Target, a bacterial SRPBCC family protein: MRRYIHETVVSTPPESLFRAITELTHWPRWDPELESIEHDGALAPGTRFFLTPRGGPRVRMSIEKAEAPSCFSDLSHLPLATLRTVHEFHPVPGGGTRVRLTLEVFGPLGFLWDRLLVRKQAAGAEAQTRAFVRHVEQRS

Starting nanobody, numbered sequentially along the chain: EVQLVESGGGQVETGGSLRLSCQASGSLSSFAAMAWFRQRPGKEREFVATIMISDGDTTYGSSVKGRFTISRDNAKSTVYLQMNSLKPEDTAVYYCYALRGLRGSWGQGTQVTVSS

This is the structural model for those sequences.
């Protein structure tokens, strides 16, 4: 298992961040690596959806956890591997929200997908988080 | 569609050696990785070894490291598994696996039986 963690503190409330992260079909609006999401709106654990990265084939996804306003977790179902992506939003003393992104890859070919995909995603976590937060703030 | 043809299975005594082959349709350069898996009697399919095609980097399951070697011959579009110091617990159906993008393909498997 390989795990990557990125944290930053932003002024946006956890409720606004959670609402935005759970609007799955809007992800391509702030993530330039994504072409589209096919999702029916349900957020129950086990809900399936599809993610199409730019230039790549469609990926089967499922929701692992959606606990408003603090946590959204999804699973990417890759050949012989799973990538867990966890967004957490926790208030900090003095105002603001700690945004935590956790990427975990596991399974028989987890090391392969780490090299092919997940290391690059983790290296871009700061830029992705800034784009996400900007998207949320522009909605208001 | 990728076709994978395994060969080289058979019976061997404990301590013996076998070499498995997996010939792929088309060039190996089209794959991200090729791998061997096995299914022991009463067990789920488990990872044995993999080779990344771009740089030849290899990874092994803990139970076979030091005894098994994965290799390739690009000209023949073939991946090999050299199995040395075989043990009865290595008895399994061995499967070749090839990964291209997000598409994985399996071979039909070849039986390896290690007698005590």
């Amino acid at each position: 298992m390989r795990r990557y963690i990125h944290e930053t503190v932003v002024s946006t409330p956890p409720e606004s961040l959670f609402r935005a992260i759970t609007e799955l079909t809007h992800w391509p609006r702030w993530d330039p690596e994504l072409e589209s999401i096919e999702h029916d709106g349900a957020l129950a654990p086990g809900t399936r959806f599809f993610l199409t990265p730019r230039g790549g084939p469609r990926v089967r996804m499922s929701i692992e956890k959606a606990e408003a306003p603090s946590c959204f977790s999804d699973l990417s179902h890759l050949p012989l591997a799973t990538l867990r992506t966890v967004h957490e939003f926790h208030p900090v003393p003095g105002g603001g929200t700690r945004v935590r992104l956790t990427l975990e890859v596991f399974g028989p070919l987890g090391f392969l997908w780490d090299r092919l995909l997940v290391r690059k995603q983790a290296a871009g976590a700061e830029a992705q988080t800034r784009a996400f937060v900007r998207h949320v703030e522009q909605r208001s | 569609e990728v076709q994978l043809v395994e060969s080289g299975g058979g019976q061997v005594e404990t301590g013996g050696s076998l070499r498995l082959s997996c010939q792929a349709s088309g060039s190996l350069s089209s794959f991200a990785a090729m791998a061997w898996f096995r299914q022991r009697p009463g067990k789920e399919r488990e990872f044995v070894a993999t080779i990344m095609i771009s740089d030849g980097d290899t990874t092994y399951g803990s139970s076979v490291k030091g005894r098994f070697t994965i290799s390739r011959d690009n000209a023949k579009s073939t991946v090999y598994l050299q199995m040395n110091s075989l043990k009865p617990e290595d008895t399994a159906v061995y499967y070749c696996y090839a990964l291209r993008g997000l598409r994985g393909s399996w071979g039909q498997g070849t039986q390896v039986t290690v007698s005590s």

All structures and outcomes here were predicted computationally, and none was measured.

## Mutant 1: D57→L

Taken alone, the D57→L mutant was predicted to bind about as tightly as the starting nanobody, which remained the running best. In CDR2, D57 had formed a salt bridge with target R115, and leucine rested against that arginine instead. This charge pair appeared dispensable.

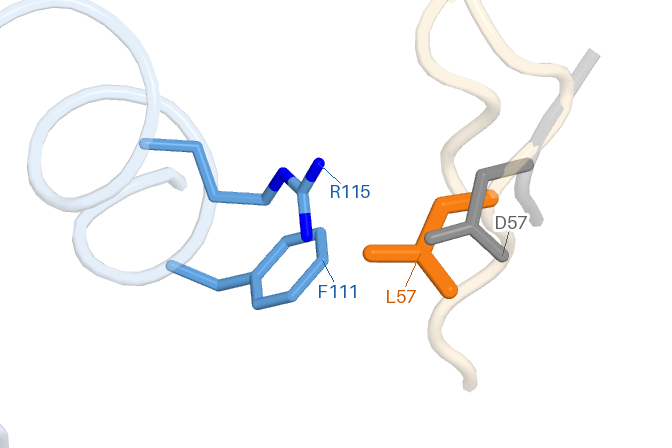
D57→L near target F111 and R115, with the old side chain gray, the new one orange and target residues blue. Here and below, any dashes link polar atoms that lie close in one sampled model; the text counts only contacts that most of the models share.

## Mutant 2: Y97→M + L99→I

In the Y97→M + L99→I mutant, the modelled interaction was roughly preserved, and neither CDR3 substitution was kept. M97 retained the tyrosine's contact with target L109 but lost L80, while I99 stayed on target W113 and traded P79 for L112. Binder R103 gained target P57 and binder F37 lost target P108, so gains and losses may have balanced.

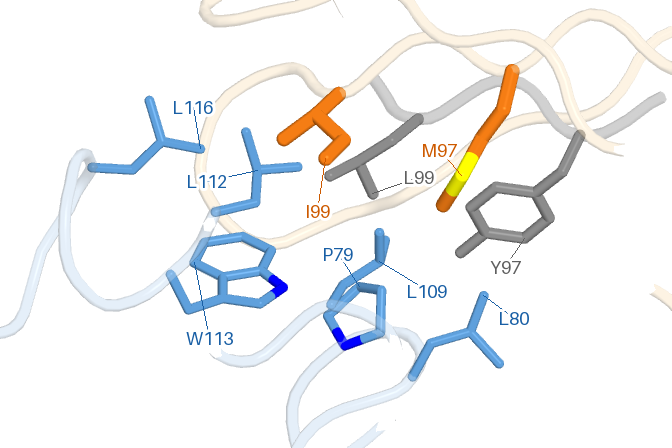
Y97→M + L99→I near target P79, L80, L109, L112 and W113.

## Mutant 3: Y97→R + L99→N

The Y97→R + L99→N mutant's predicted affinity was far lower than that of the running best. The original residues had covered target P79, L80, L109 and W113, but the mutant could not be placed reliably. Charged and polar groups probably suited this greasy surface poorly, though their effects were not separated.

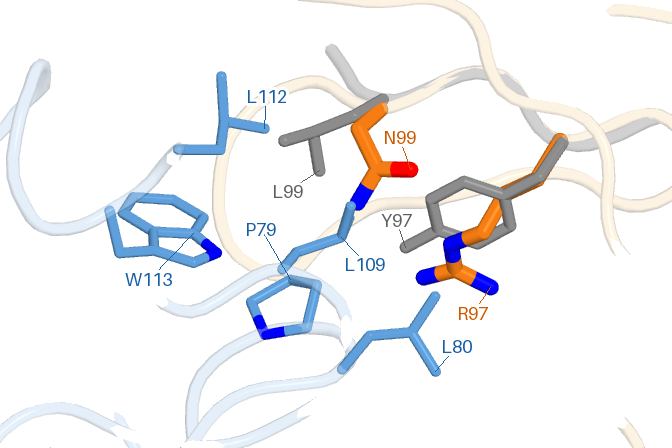
Y97→R + L99→N laid onto the earlier pose, near target P79, L80, L109 and W113.

## Mutant 4: T50→R

It seemed from the prediction that T50→R bound far less strongly than the running best. T50 in CDR2 had sat against target F111, and with arginine no dependable binding arrangement emerged. A long, charged side chain may not have fitted beside that ring.

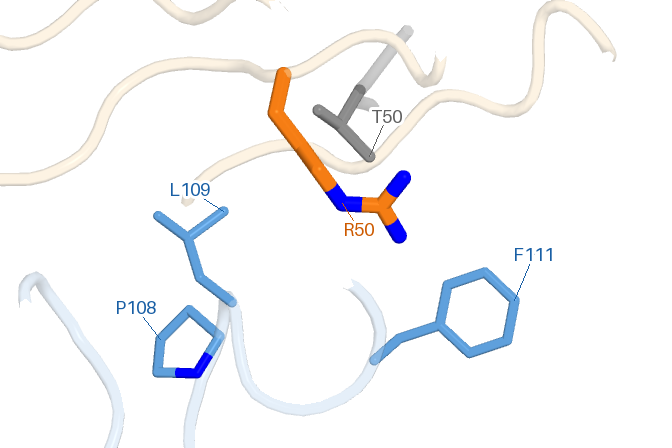
T50→R near target P108, L109 and F111.

## Mutant 5: G101→R

Following G101→R, the nanobody was predicted to bind more strongly and became the running best. The CDR3 glycine had only grazed target W113. Arginine hydrogen-bonded to the backbone of target R54 and G56 and lay against G56 and P57. Its reach and hydrogen-bond donors probably suited this loop's exposed carbonyls.

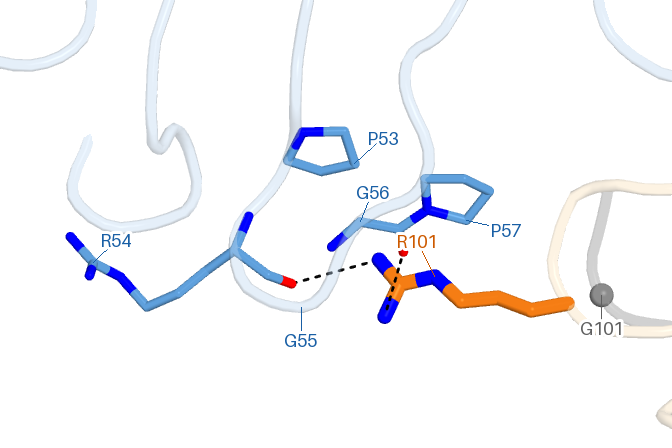
G101→R beside target R54, G56 and P57.

## Mutant 6: S30→R + R101→L

Taken as a pair, S30→R + R101→L was predicted to bind far less tightly than the running best. Position 30 in CDR1 made no lasting contact as either residue. L101 lost the arginine's hold on target R54, G56 and P57 and merely brushed W113. That loss was a plausible cause, although S30→R could have contributed.

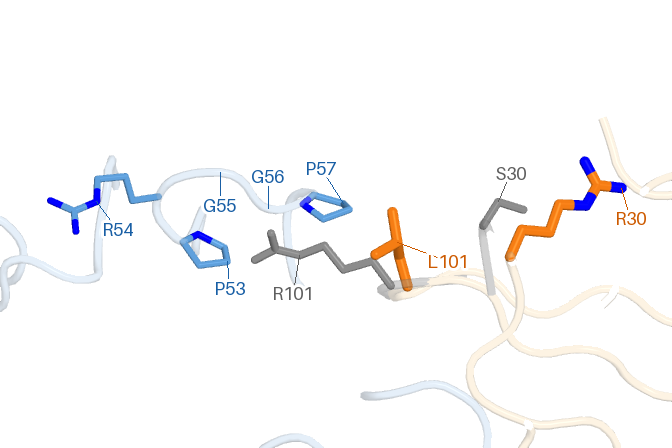
S30→R + R101→L, with target P53 through P57.

## Mutant 7: M52→Y

In the M52→Y mutant, the computed interaction was about the same, and methionine was retained. M52 in CDR2 had touched target R115 and L116, whereas tyrosine kept only R115, and binder A33 lost target L112. The contacts did not explain why these losses were tolerated.

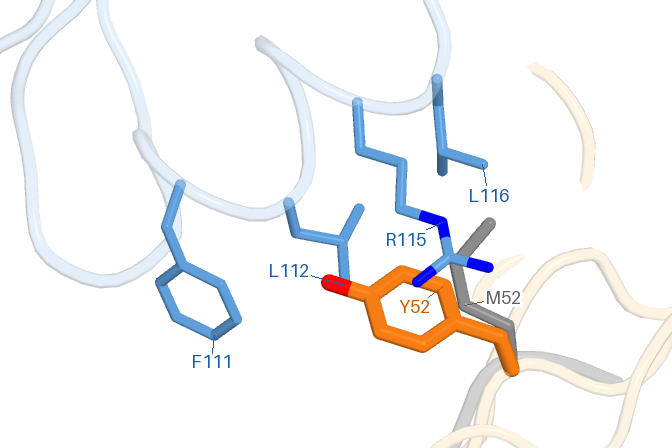
M52→Y near target L112, R115 and L116.

## Mutant 8: G104→D

The G104→D mutant's predicted affinity was higher than that of the running best, and it was carried forward with R101. The CDR3 glycine had scarcely reached target P79, while aspartate settled against it. Neighbouring binder R103 gained contact with target P57 and a hydrogen bond to the backbone of R58. Replacing a flexible glycine may have steadied CDR3.

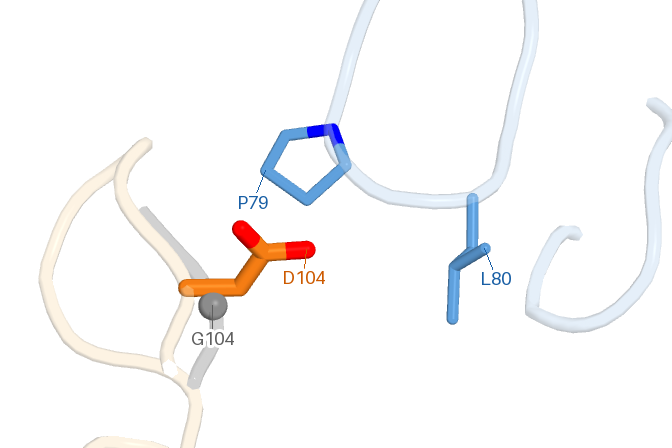
G104→D beside target P79 and L80.

## Mutant 9: L99→M + R101→W

It seemed that L99→M + R101→W, as modelled, bound far less strongly than the running best. M99 kept target P79 and W113 and added L112. W101 left the target's R54–P57 loop for W113 and L117, while binder L102 lost target P53 and binder R103 lost its hydrogen bond. New hydrophobic contacts apparently could not replace the grip on that loop.

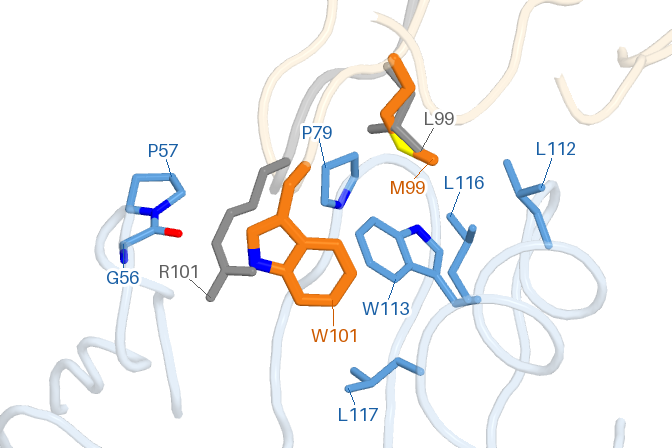
L99→M + R101→W near target P57, P79, L112, W113 and L117.

## Mutant 10: M52→W + T59→I

Following M52→W + T59→I in CDR2, predicted binding was far weaker. W52 kept target L112 and R115 but exchanged L116 for F111, which I59 touched as threonine had. Binder L99 gained target L112, but binder F47 lost target L109 and R103's hydrogen bond disappeared. Either substitution, or both, may have crowded target F111.

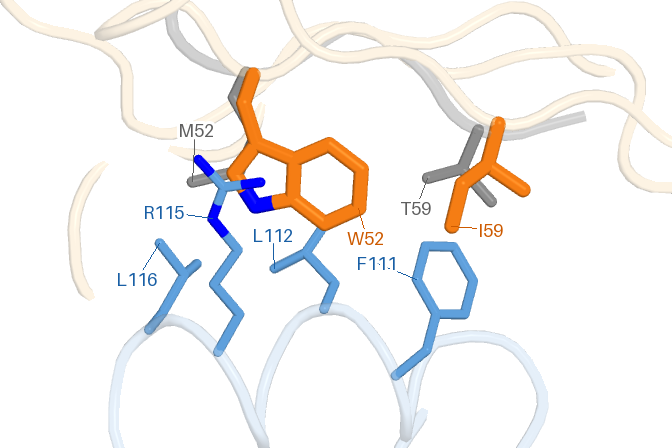
M52→W + T59→I near target F111, L112, R115 and L116.

## Mutant 11: T59→N

Taken alone, T59→N was predicted to bind less tightly than the running best. Both residues contacted target F111, although binder R103 lost its bond to target R58. The polar amide may have been a poorer partner for the ring than threonine with its methyl group.

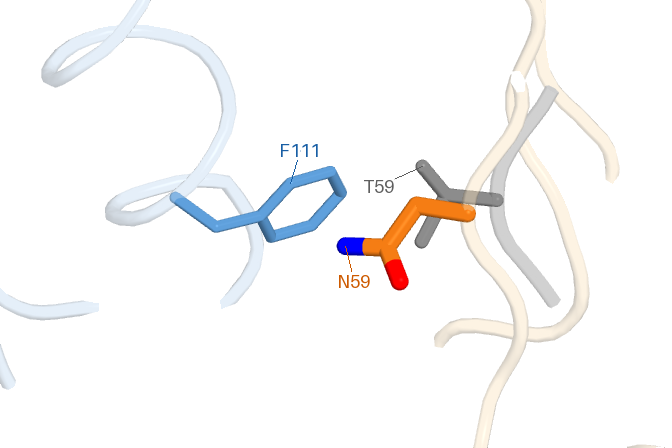
T59→N beside target F111.

## Mutant 12: Y97→L

In the Y97→L mutant, the modelled interaction was greatly weakened. Tyrosine had spanned target L80 and L109, whereas leucine hardly reached L109. Binder L99 gained target L112, but binder R101 lost its packing and R103 its hydrogen bond. Since methionine had been tolerated alongside L99→I, leucine's problem may have been reach or shape more than the missing ring.

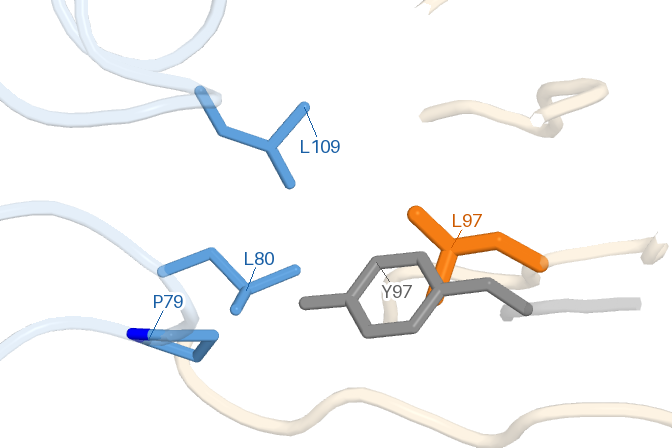
Y97→L near target P79, L80 and L109.

## Mutant 13: M52→G

The M52→G mutant's computed affinity was far lower than that of the running best. There, methionine had lain across target L112, R115 and L116. Glycine only skimmed R115, and binder R103 lost its hydrogen bond. Removing the side chain probably left this helical surface uncovered.

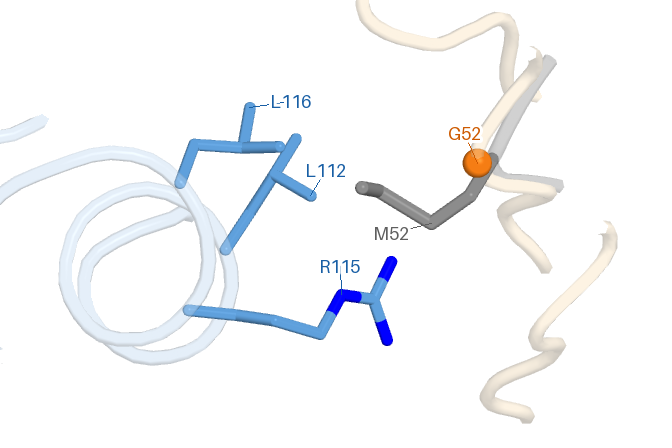
M52→G near target L112, R115 and L116.

## Mutant 14: T59→S

It seemed from the prediction that T59→S bound less strongly than the running best. Serine still met target F111, but binder R101, L102 and R103 lost contacts with target P57, P53 and R58, respectively. As with asparagine, the missing methyl group may have mattered, though the link to CDR3 was unclear.

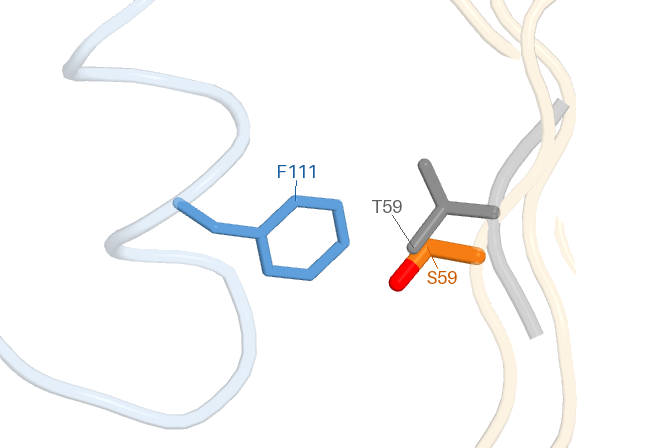
T59→S beside target F111.

## Mutant 15: L102→I

Following L102→I in CDR3, the nanobody was expected to bind more weakly. Leucine had nestled among target P53, P57, V59 and W113, while isoleucine reached only P57 and P79. Binder R101 also lost its packing and shifted a backbone hydrogen bond from target R54 to G55. Branching nearer the backbone probably fitted this pocket less well.

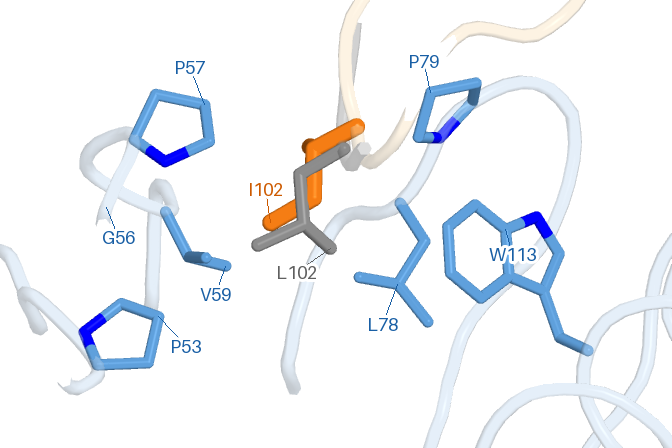
L102→I near target P53, P57, V59, P79 and W113.

## Mutant 16: R101→L

Taken alone, R101→L was predicted to bind less tightly than the running best. Leucine kept contact with target P57, but its side chain could not hydrogen-bond to R54 or G56. Binder L102 lost target P53, and binder R103 lost target P57 and R58, suggesting that R101 helped anchor its neighbours.

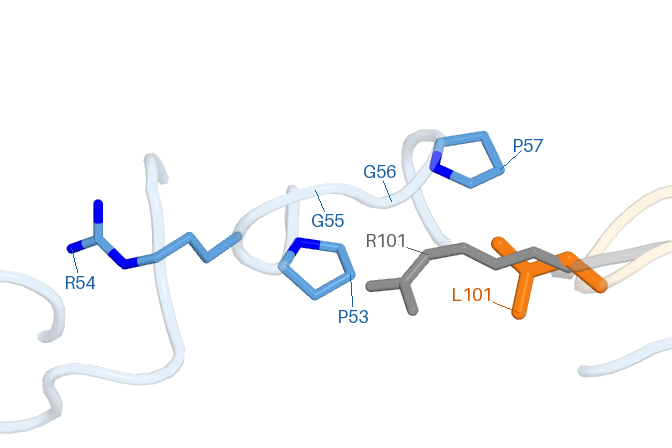
R101→L beside target R54, G56 and P57.

## Mutant 17: D55→K

In the D55→K mutant, the computed interaction was about preserved, and the running best stood. The CDR2 aspartate's salt bridge with target R115 vanished, and lysine found no stable partner. Binder R103 also lost its hydrogen bond, so that loss alone probably did not explain the earlier declines.

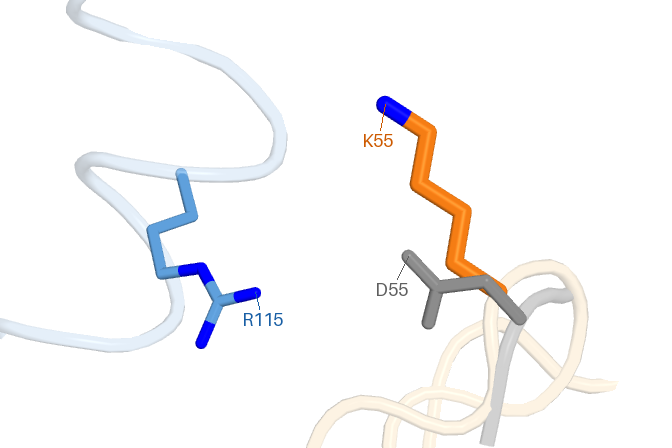
D55→K near target R115.

## Mutant 18: Y97→W + L102→F

The Y97→W + L102→F mutant's predicted affinity was higher than that of the running best, and both substitutions were kept. W97 retained target L80 and L109 and added L112. F102 retained target P53, P57, V59 and W113 and added L78, while binder R101 stopped packing against target G56. Larger aromatic surfaces probably filled these hydrophobic sites better, but neither substitution was tested alone.

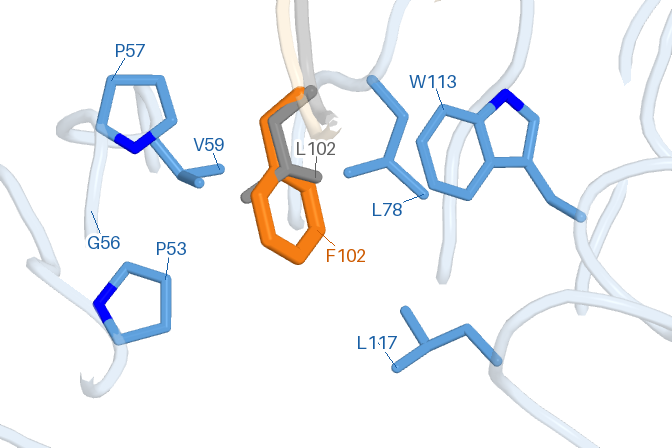
L102→F among target P53, P57, V59, L78 and W113.

## The resulting design

The overall best carried Y97→W + G101→R + L102→F + G104→D and was predicted to bind far better than the starting nanobody, with a confidently modelled interface.

Final sequence: EVQLVESGGGQVETGGSLRLSCQASGSLSSFAAMAWFRQRPGKEREFVATIMISDGDTTYGSSVKGRFTISRDNAKSTVYLQMNSLKPEDTAVYYCWALRRFRDSWGQGTQVTVSS

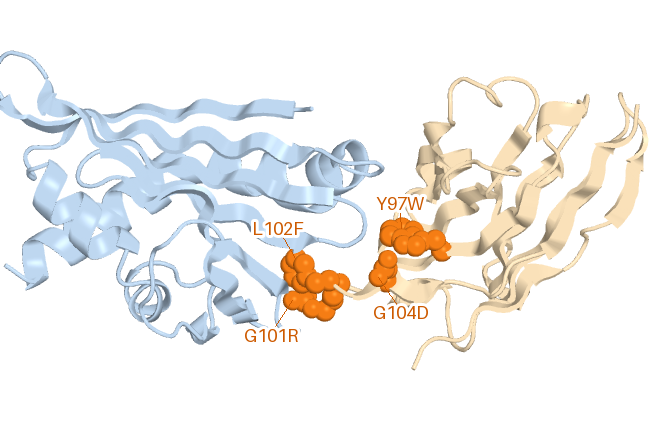
The final complex, with the target pale blue, the binder pale orange and the substituted side chains as orange spheres.

The predictions favored a CDR3 that covered the target's hydrophobic surface and gripped the adjacent loop. That meant a large, mostly nonpolar residue at binder position 97 over target L80 and L109, an aliphatic one at 99 against target W113, and leucine or phenylalanine at 102, with W97 and F102 together faring best. Arginine was favored at binder position 101 for bonding to the target backbone, and aspartate over glycine at 104.

Elsewhere, binder F37, F47 and W106 supplied framework contacts that were never varied. In CDR2, the predictions favored keeping threonines at 50 and 59 against target F111, with methionine or tyrosine at 52. Either salt bridge to target R115 could be given up singly. Changes to avoid in the binder were arginine at 50, glycine at 52, asparagine or serine at 59, leucine at 97 or 101, and isoleucine at 102, along with the pairs Y97→R + L99→N, L99→M + R101→W and M52→W + T59→I.